The target is the sulfur oxidation protein SoxY from Pseudomonadota.

Target sequence: MAATQPALPELIARLTDGAVPVRGRITLEIPALVENGNSVDTRIVVECPMTEADHVRWIHLIAEKNPFPDMARFHLGPRSGRAEVATTLRLATSQKVTAVAALSTGSYLMSDADVVVTLSACIDGG

Starting nanobody binder, numbered sequentially along the chain: QVQLVESGGGLVQAEGSLRLSCLVSGDDFDYYALGWYRQAPGKQREFVARIIDDKYPEYADSVRGRFTISKDNSKKTLYLQMGSLQPEDTAVYYCRLSSLDVYWGQGTQVTVSS

Folding the sequences together gives this model.
Amino acid sequence: MAATQPALPELIARLTDGAVPVRGRITLEIPALVENGNSVDTRIVVECPMTEADHVRWIHLIAEKNPFPDMARFHLGPRSGRAEVATTLRLATSQKVTAVAALSTGSYLMSDADVVVTLSACIDGG
Amino acid sequence: QVQLVESGGGLVQAEGSLRLSCLVSGDDFDYYALGWYRQAPGKQREFVARIIDDKYPEYADSVRGRFTISKDNSKKTLYLQMGSLQPEDTAVYYCRLSSLDVYWGQGTQVTVSS
Repeated sequence: MAATQPALPELIARLTDGAVPVRGRITLEIPALVENGNSVDTRIVVECPMTEADHVRWIHLIAEKNPFPDMARFHLGPRSGRAEVATTLRLATSQKVTAVAALSTGSYLMSDADVVVTLSACIDGG
Repeated sequence: QVQLVESGGGLVQAEGSLRLSCLVSGDDFDYYALGWYRQAPGKQREFVARIIDDKYPEYADSVRGRFTISKDNSKKTLYLQMGSLQPEDTAVYYCRLSSLDVYWGQGTQVTVSS
């Protein structure tokens, strides 16, 4: 069977083992319009005290229309300090970028943003 | 490259107990949801128990109060303590890790005789 990329809801369901993430407490900072899709500055901030009892376990960034939708994975813990990560993304085309965070309390958070790319990234298929 | 290996299945009398173990390779053990599923002959695989971190277990209604899920992060091992077993618990039990991909173990048979 030829592999098709799973749709965004299926990707989220796999990451959260079927739990439904809630909005709020997570901010995805990403430009709404970029001229260069090869290097899109992205920052994610989660409102979380980062203690043993209450911390972010991971953050995933998903760009559904890229050849490999899981763009970045960050593993965090109470020793990470702030619940904040930064990276640069390569976006193949204008699309929604989604951030999903897992909390040690068993909850999941999500945020998304639409990004318009006027010059598409050059993304290899592999 | 996550591998899951279950053990601890066997034949047990009704009202008996078993403890299943699942050894998980790699660091994904520390970060992603882990759980147990089971499949009786001719039936679909069904949820049994899940744990996120080492604090927040969830159970299917049919096993709540009888089964306990736990994990030992130092041994990278997930456990299912099964008590008050009934013939209806007879199934192949599978360990599951769910990240961007879903990983399953090979399964271990549990048979409960009346």

All structures and binding outcomes here are computed predictions, with no experimental support.

## Trial 1

Binder Tyr31 makes backbone hydrogen bonds to target Arg57 and Trp58 and rests against His75; binder Tyr56 contacts target Thr105. Is p.Tyr31Leu with p.Tyr56Pro predicted to strengthen or weaken binding relative to the parent, the best design so far?

Prediction: Weaken it greatly. No reliable complex emerges. Losing either aromatic ring, or constraining the backbone with proline, could be responsible.

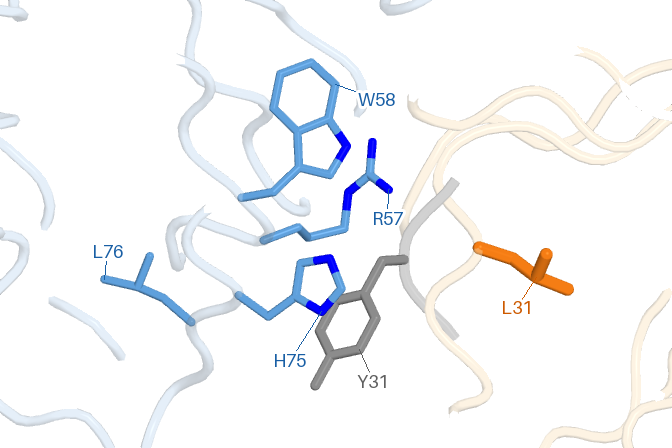
Mutation p.Tyr31Leu on the parent's pose, with the old side chain gray, the new orange, and target Arg57, Trp58 and His75 blue. In every panel, a dashed line is a polar contact in that particular model; the description keeps to bonds found in a majority of the models.

## Trial 2

Binder Asp28 forms a salt bridge with target Arg73, and binder Tyr31 lies against target His75. Is p.Asp28Asn with p.Tyr31Gly expected to enhance or reduce affinity?

Prediction: Expected to reduce it sharply. The binder's placement becomes uncertain, plausibly because a charge and a packing surface disappear together.

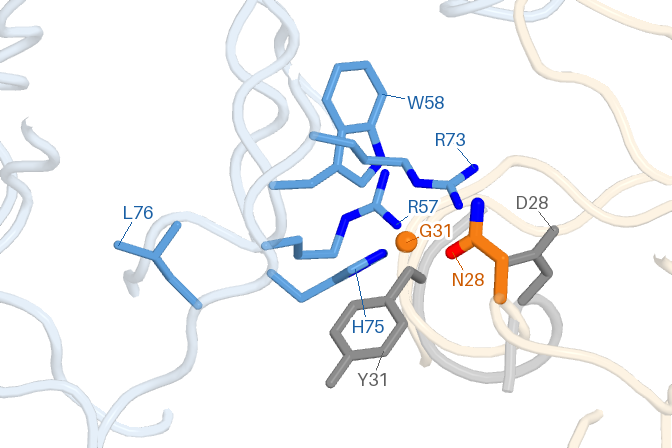
Mutations p.Asp28Asn and p.Tyr31Gly near target Trp58, Arg73 and His75.

## Trial 3

Binder Tyr32 contacts target Trp58 and hydrogen-bonds to His60, Arg73 and His75. Binder Tyr56 meets target Thr105, and binder Leu100 meets target Leu11, Leu15 and Asp70. Keep or cut p.Tyr32Arg, p.Tyr56Ile and p.Leu100Arg together?

Prediction: Cut; modelled binding is far worse, with no dependable pose. Arginines may fit poorly beside the target's Arg73 and leucines.

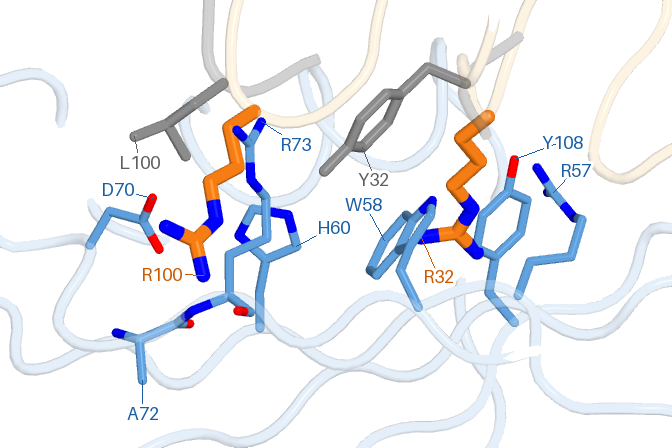
Mutations p.Tyr32Arg and p.Leu100Arg on the parent's pose, near target His60, Asp70 and Arg73.

## Trial 4

Binder Tyr31 and Tyr32 both engage target Trp58 and His75, while binder Lys55 grazes target Ala53. Do p.Tyr31Trp, p.Tyr32Thr and p.Lys55Arg make a tighter or looser binder?

Prediction: Much looser in the model, which cannot place it reliably. Threonine may be too short to replace Tyr32, though no mutation is isolated.

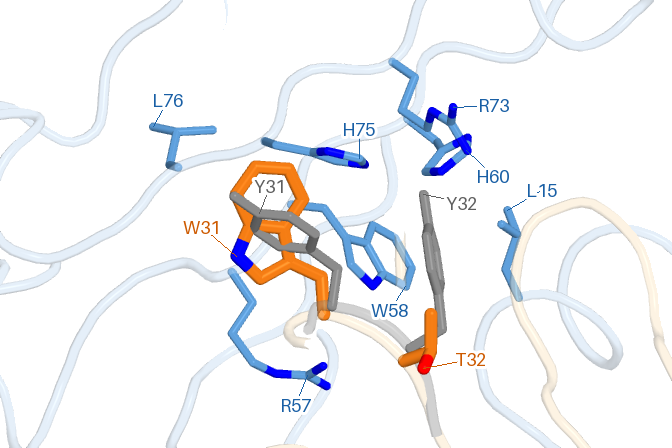
Mutations p.Tyr31Trp and p.Tyr32Thr on the parent's pose, near target Trp58, His60 and His75.

## Trial 5

Binder Asp28 pairs with target Arg73, and binder Leu100 lies against target Leu11 and Leu15. A colleague expects p.Asp28Asn with p.Leu100His to bind more poorly. Does the model agree?

Prediction: Yes, predicted binding is far poorer and the pose uncertain. Neutralizing the aspartate and placing a polar ring beside leucines could each cost affinity.

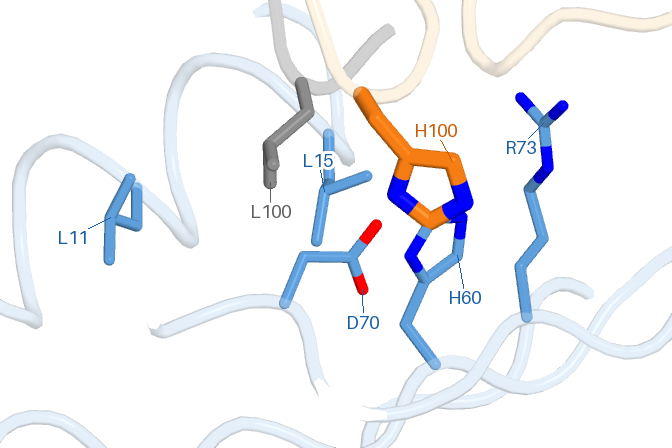
Mutation p.Leu100His on the parent's pose, near target Leu11, Leu15 and Asp70.

## Trial 6

Binder Tyr32 hydrogen-bonds to target His60, Arg73 and His75, binder Arg50 salt-bridges target Asp17, and binder Tyr56 touches target Thr105. Are p.Tyr32Phe, p.Arg50Lys and p.Tyr56Asn predicted to strengthen or weaken binding?

Prediction: Weaken it greatly, leaving no trustworthy complex. Even conservative swaps may matter: phenylalanine lacks tyrosine's hydroxyl, and lysine lacks arginine's forked hydrogen-bonding tip.

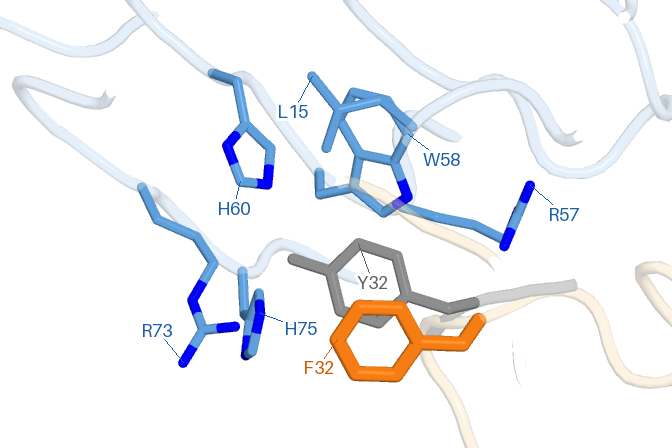
Mutation p.Tyr32Phe on the parent's pose, near target His60, Arg73 and His75.

## Trial 7

Binder Asp28 pairs with target Arg73; binder Asp101 brushes target Arg14. Is p.Asp28Gln with p.Asp101Tyr expected to enhance or reduce affinity?

Prediction: Expected to reduce it. The pose is unreliable, but removing negative charges near target arginines is a plausible cause.

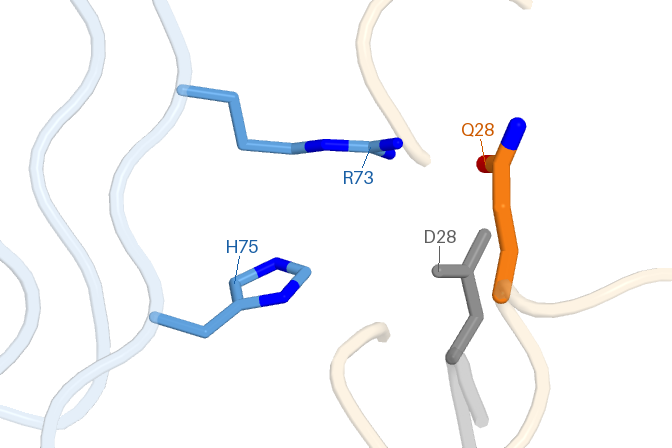
Mutation p.Asp28Gln near target Arg73 and His75.

## Trial 8

Binder Tyr31 touches target His75 and makes backbone hydrogen bonds to Arg57 and Trp58; binder Val102 contacts target Arg14. Keep or cut p.Tyr31Trp with p.Val102Ile?

Prediction: Keep; modelled binding improves, and this becomes the parent. Trp31 retains those contacts and also packs against target Arg57 and Trp58, while Ile102 still meets target Arg14. The broader ring probably helps, though isoleucine may contribute.

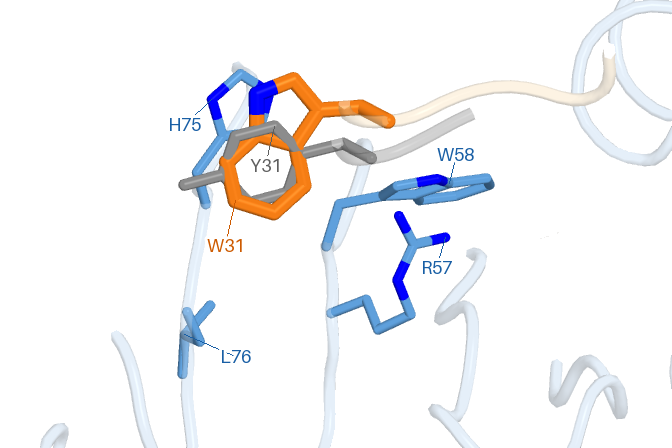
Mutation p.Tyr31Trp near target Arg57, Trp58 and His75.

## Trial 9

Binder Ala33 contacts target Asp17, and binder Ser99 shares a backbone hydrogen bond with target Leu15. Does p.Ala33Pro with p.Ser99Thr give a tighter or looser binder?

Prediction: Looser, as computed. Both contacts persist and binder Tyr32 gains a hydrogen bond to target His75, but binder Asp101 loses a salt bridge to target Arg14. This exchange does not clearly explain the decline.

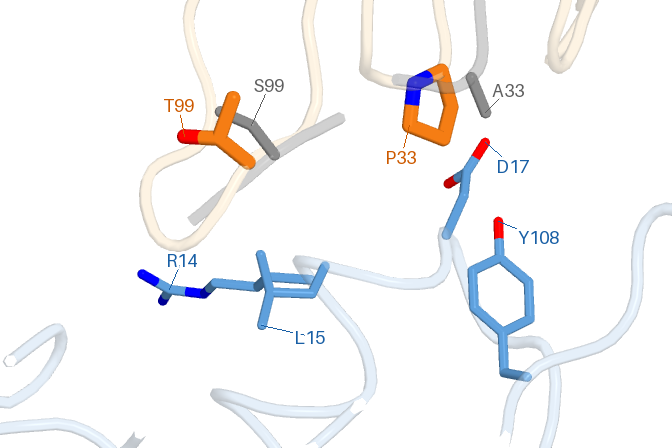
Mutations p.Ala33Pro and p.Ser99Thr near target Arg14, Leu15 and Asp17.

## Trial 10

Binder Asp30 makes a backbone hydrogen bond to target Arg57. A colleague suspects p.Asp30Glu weakens binding. Does the model agree?

Prediction: No, predicted binding is stronger, and Glu30 joins the parent. The hydrogen bond remains, and binder Lys71 comes near the likewise positive target Arg57. These contacts leave the gain unexplained.

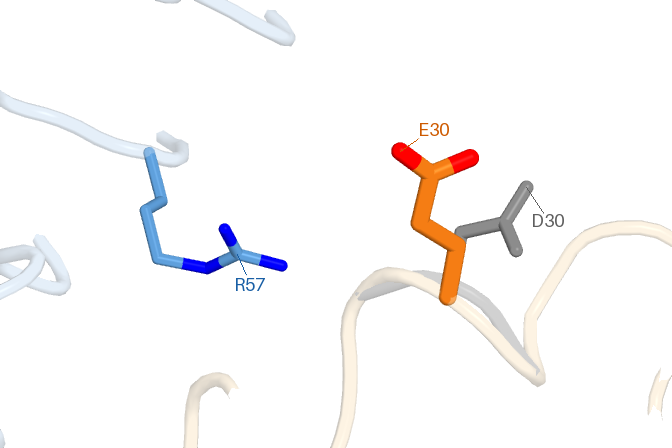
Mutation p.Asp30Glu beside target Arg57.

## Trial 11

Binder Tyr56 lies against target Thr105 and Gly106, hydrogen-bonding to the former's backbone. Binder Glu58 has no lasting contact, and binder Ser99 bonds to target Leu15's backbone. Are p.Tyr56Trp, p.Glu58Lys and p.Ser99Thr predicted to strengthen or weaken binding?

Prediction: Strengthen it; all three carry forward. Trp56 keeps the packing without the hydrogen bond, Lys58 has no steady partner, and Thr99 only grazes target Arg14 and Leu15. Among other shifts, binder Leu100 gains target Leu11 and binder Lys71 leaves target Arg57, perhaps outweighing the loss of binder Asp101's salt bridge.

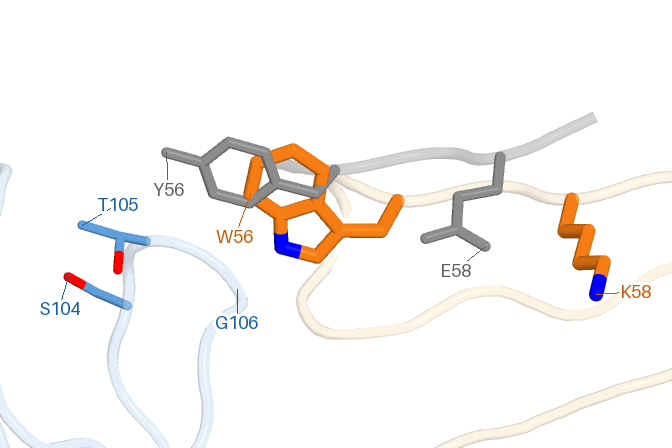
Mutations p.Tyr56Trp and p.Glu58Lys with target Ser104, Thr105 and Gly106.

## Trial 12

Binder Ala33 touches target Asp17; binder Pro57 has no consistent contact. Is p.Ala33Pro with p.Pro57Thr expected to enhance or reduce affinity?

Prediction: Expected to enhance it, so both enter the parent. Pro33 adds packing against target Leu15, binder Leu100 reaches target Pro69, and Thr57 stays unengaged. Pro33 lacks that leucine contact in trial 9, suggesting its value depends on the surrounding sequence.

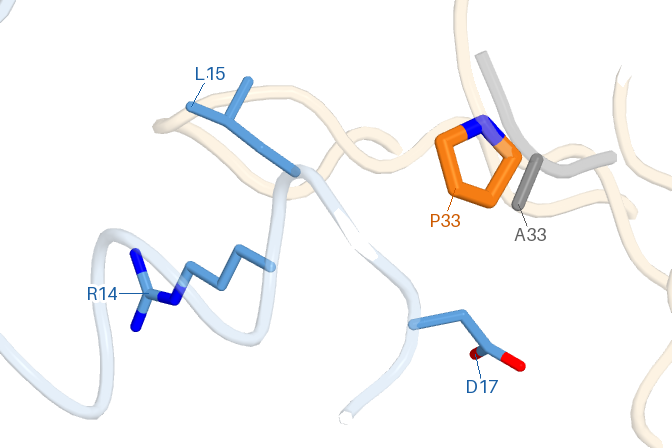
Mutation p.Ala33Pro near target Arg14, Leu15 and Asp17.

## Trial 13

Binder Arg50 salt-bridges target Asp17, and binder Leu100 now nestles among target Leu11, Leu15, His60, Ile62, Pro69 and Asp70. Keep or cut p.Arg50His with p.Leu100Tyr?

Prediction: Cut; computed binding is far worse. His50 trades the salt bridge for a hydrogen bond, and Tyr100 loses target Leu15, His60 and Ile62. Binder Trp31 also loses a hydrogen bond to target His75. Lost charge pairing and a ring too bulky for the pocket may both contribute.

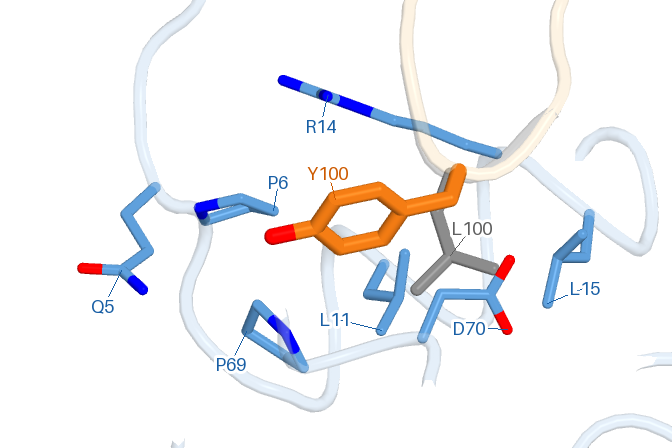
Mutation p.Leu100Tyr near target Leu11, Leu15, Pro69 and Asp70.

## Trial 14

Binder Asp27, Lys55 and Asp101 lightly touch target His75, Ser104 and Arg14, respectively. Do p.Asp27Met, p.Lys55Arg and p.Asp101Tyr make a tighter or looser binder?

Prediction: Much looser in the model. Met27 and Tyr101 make only glancing contacts, while Arg55 hydrogen-bonds to target Ser104's backbone but approaches target Arg57. Binder Asp28 loses its salt bridge, and binder Glu30 and Trp31 lose their backbone bonds to target Arg57. A less negative binder may suit this arginine-rich surface poorly.

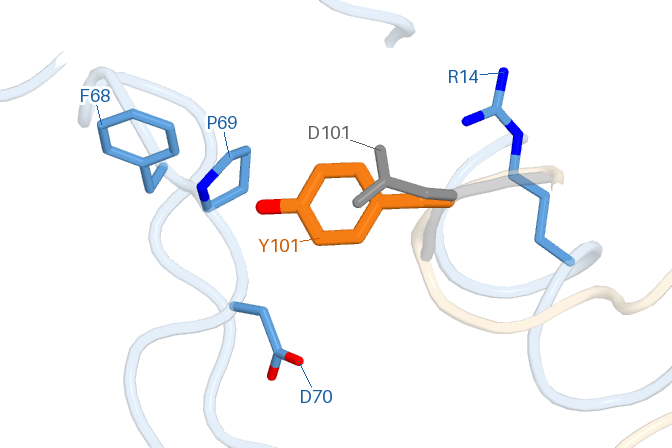
Mutation p.Asp101Tyr near target Arg14, Phe68, Pro69 and Asp70.

## Trial 15

Binder Asp27 skims target His75, binder Arg50 pairs with target Asp17, and binder Leu100 occupies the pocket by target Leu15. A colleague expects p.Asp27Met, p.Arg50Phe and p.Leu100Phe to impair binding. Does the model agree?

Prediction: Yes, predicted binding drops steeply, with no settled pose. Phenylalanine cannot form the salt bridge, and its flat ring may fit the pocket less well than leucine.

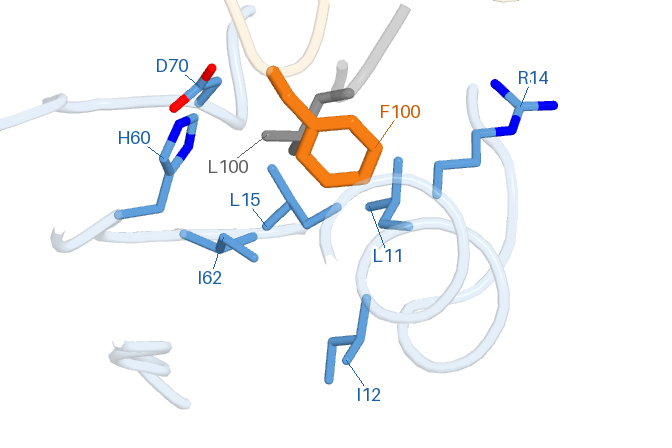
Mutation p.Leu100Phe near target Leu11, Leu15, His60 and Ile62.

## Trial 16

Binder Trp31 engages target Arg57, Trp58 and His75; binder Trp56 covers target Thr105 and Gly106. Are the reversions p.Trp31Tyr and p.Trp56Tyr predicted to strengthen or weaken binding?

Prediction: Weaken it greatly, with no reliable placement. The starting design docks with both tyrosines, so the parent may have come to depend on one or both larger rings.

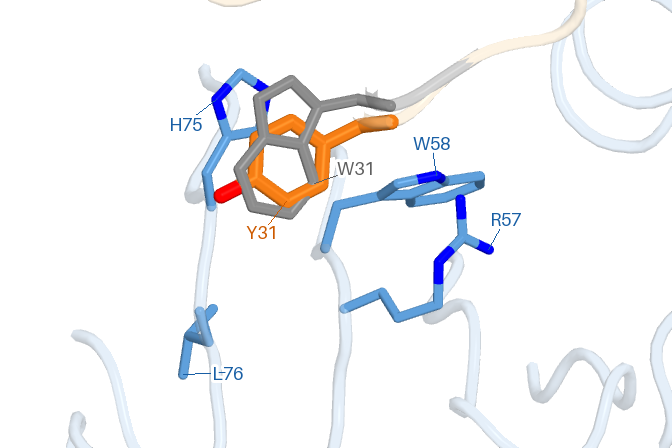
Mutation p.Trp31Tyr near target Arg57, Trp58 and His75.

## Trial 17

Binder Arg50 and Asp53 salt-bridge target Asp17 and Arg57, respectively; binder Thr99 brushes target Arg14 and Leu15. Are p.Arg50Asn, p.Asp53Glu and p.Thr99Ile expected to enhance or reduce affinity?

Prediction: Expected to reduce it. Glu53 preserves its salt bridge and Ile99 meets target Arg73, but Asn50 only hydrogen-bonds to target Asp17. Binder Lys58 now salt-bridges that aspartate, perhaps compensating in part.

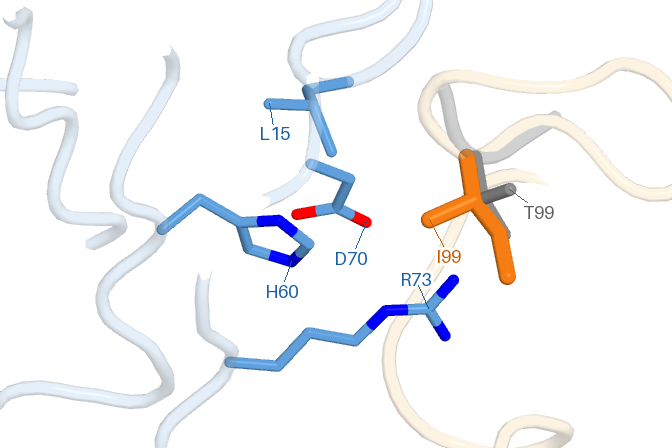
Mutation p.Thr99Ile near target Leu15, His60, Asp70 and Arg73.

## Trial 18

Binder Trp31 rests against target Arg57 and His75, and binder Pro33 against target Leu15 and Asp17. Keep or cut p.Trp31Tyr with p.Pro33Ala?

Prediction: Cut; modelled binding worsens. Tyr31 loses the packing against target Arg57 and the hydrogen bond to target His75, Ala33 loses target Leu15, and binder Glu30 loses its backbone bond. The smaller residues probably fill the interface less completely.

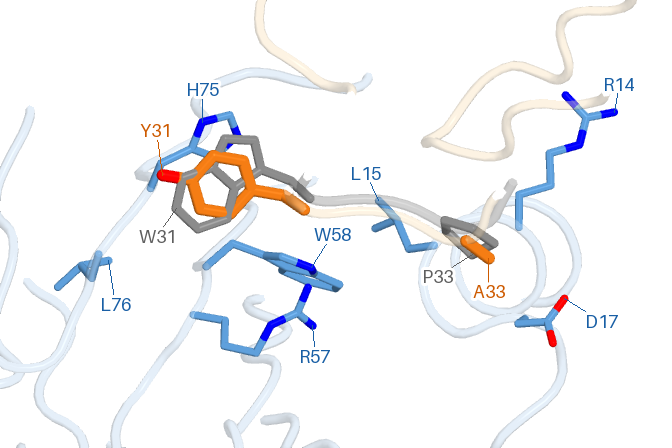
Mutations p.Trp31Tyr and p.Pro33Ala near target Leu15, Asp17, Arg57 and His75.

## What the predictions favor

The best design comes from trial 12 and is predicted to bind far better than the start. It carries p.Asp30Glu, p.Tyr31Trp, p.Ala33Pro, p.Tyr56Trp, p.Pro57Thr, p.Glu58Lys, p.Ser99Thr and p.Val102Ile.

Final sequence: QVQLVESGGGLVQAEGSLRLSCLVSGDDFEWYPLGWYRQAPGKQREFVARIIDDKWTKYADSVRGRFTISKDNSKKTLYLQMGSLQPEDTAVYYCRLSTLDIYWGQGTQVTVSS

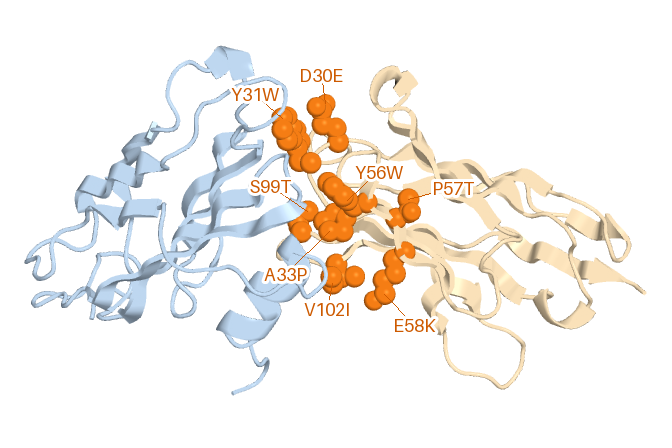
The final complex, with the target pale blue, the binder pale orange and mutated side chains as orange spheres.

The predictions favor aromatic binder residues against the target's strands: Trp31 by target Arg57 and His75, and hydroxyl-bearing Tyr32 by target Trp58, His60 and His75. Binder Trp56 covers target Thr105 and Gly106. Along the target's helix, they favor aliphatic binder residues: Pro33, Ile102 and especially Leu100, in the pocket lined by target Leu11, Leu15 and Ile62.

They also favor complementary charges, with binder Asp28, Arg50 and Asp53 facing target Arg73, Asp17 and Arg57, respectively. Binder Glu30 is the only improvement tested alone, so the other preferences are inferred from contacts and combined mutations. On that evidence, the predictions favor a binder that avoids neutralizing Asp28 or Arg50, replacing Tyr32, shrinking Trp31, or putting a charged or aromatic side chain at position 100.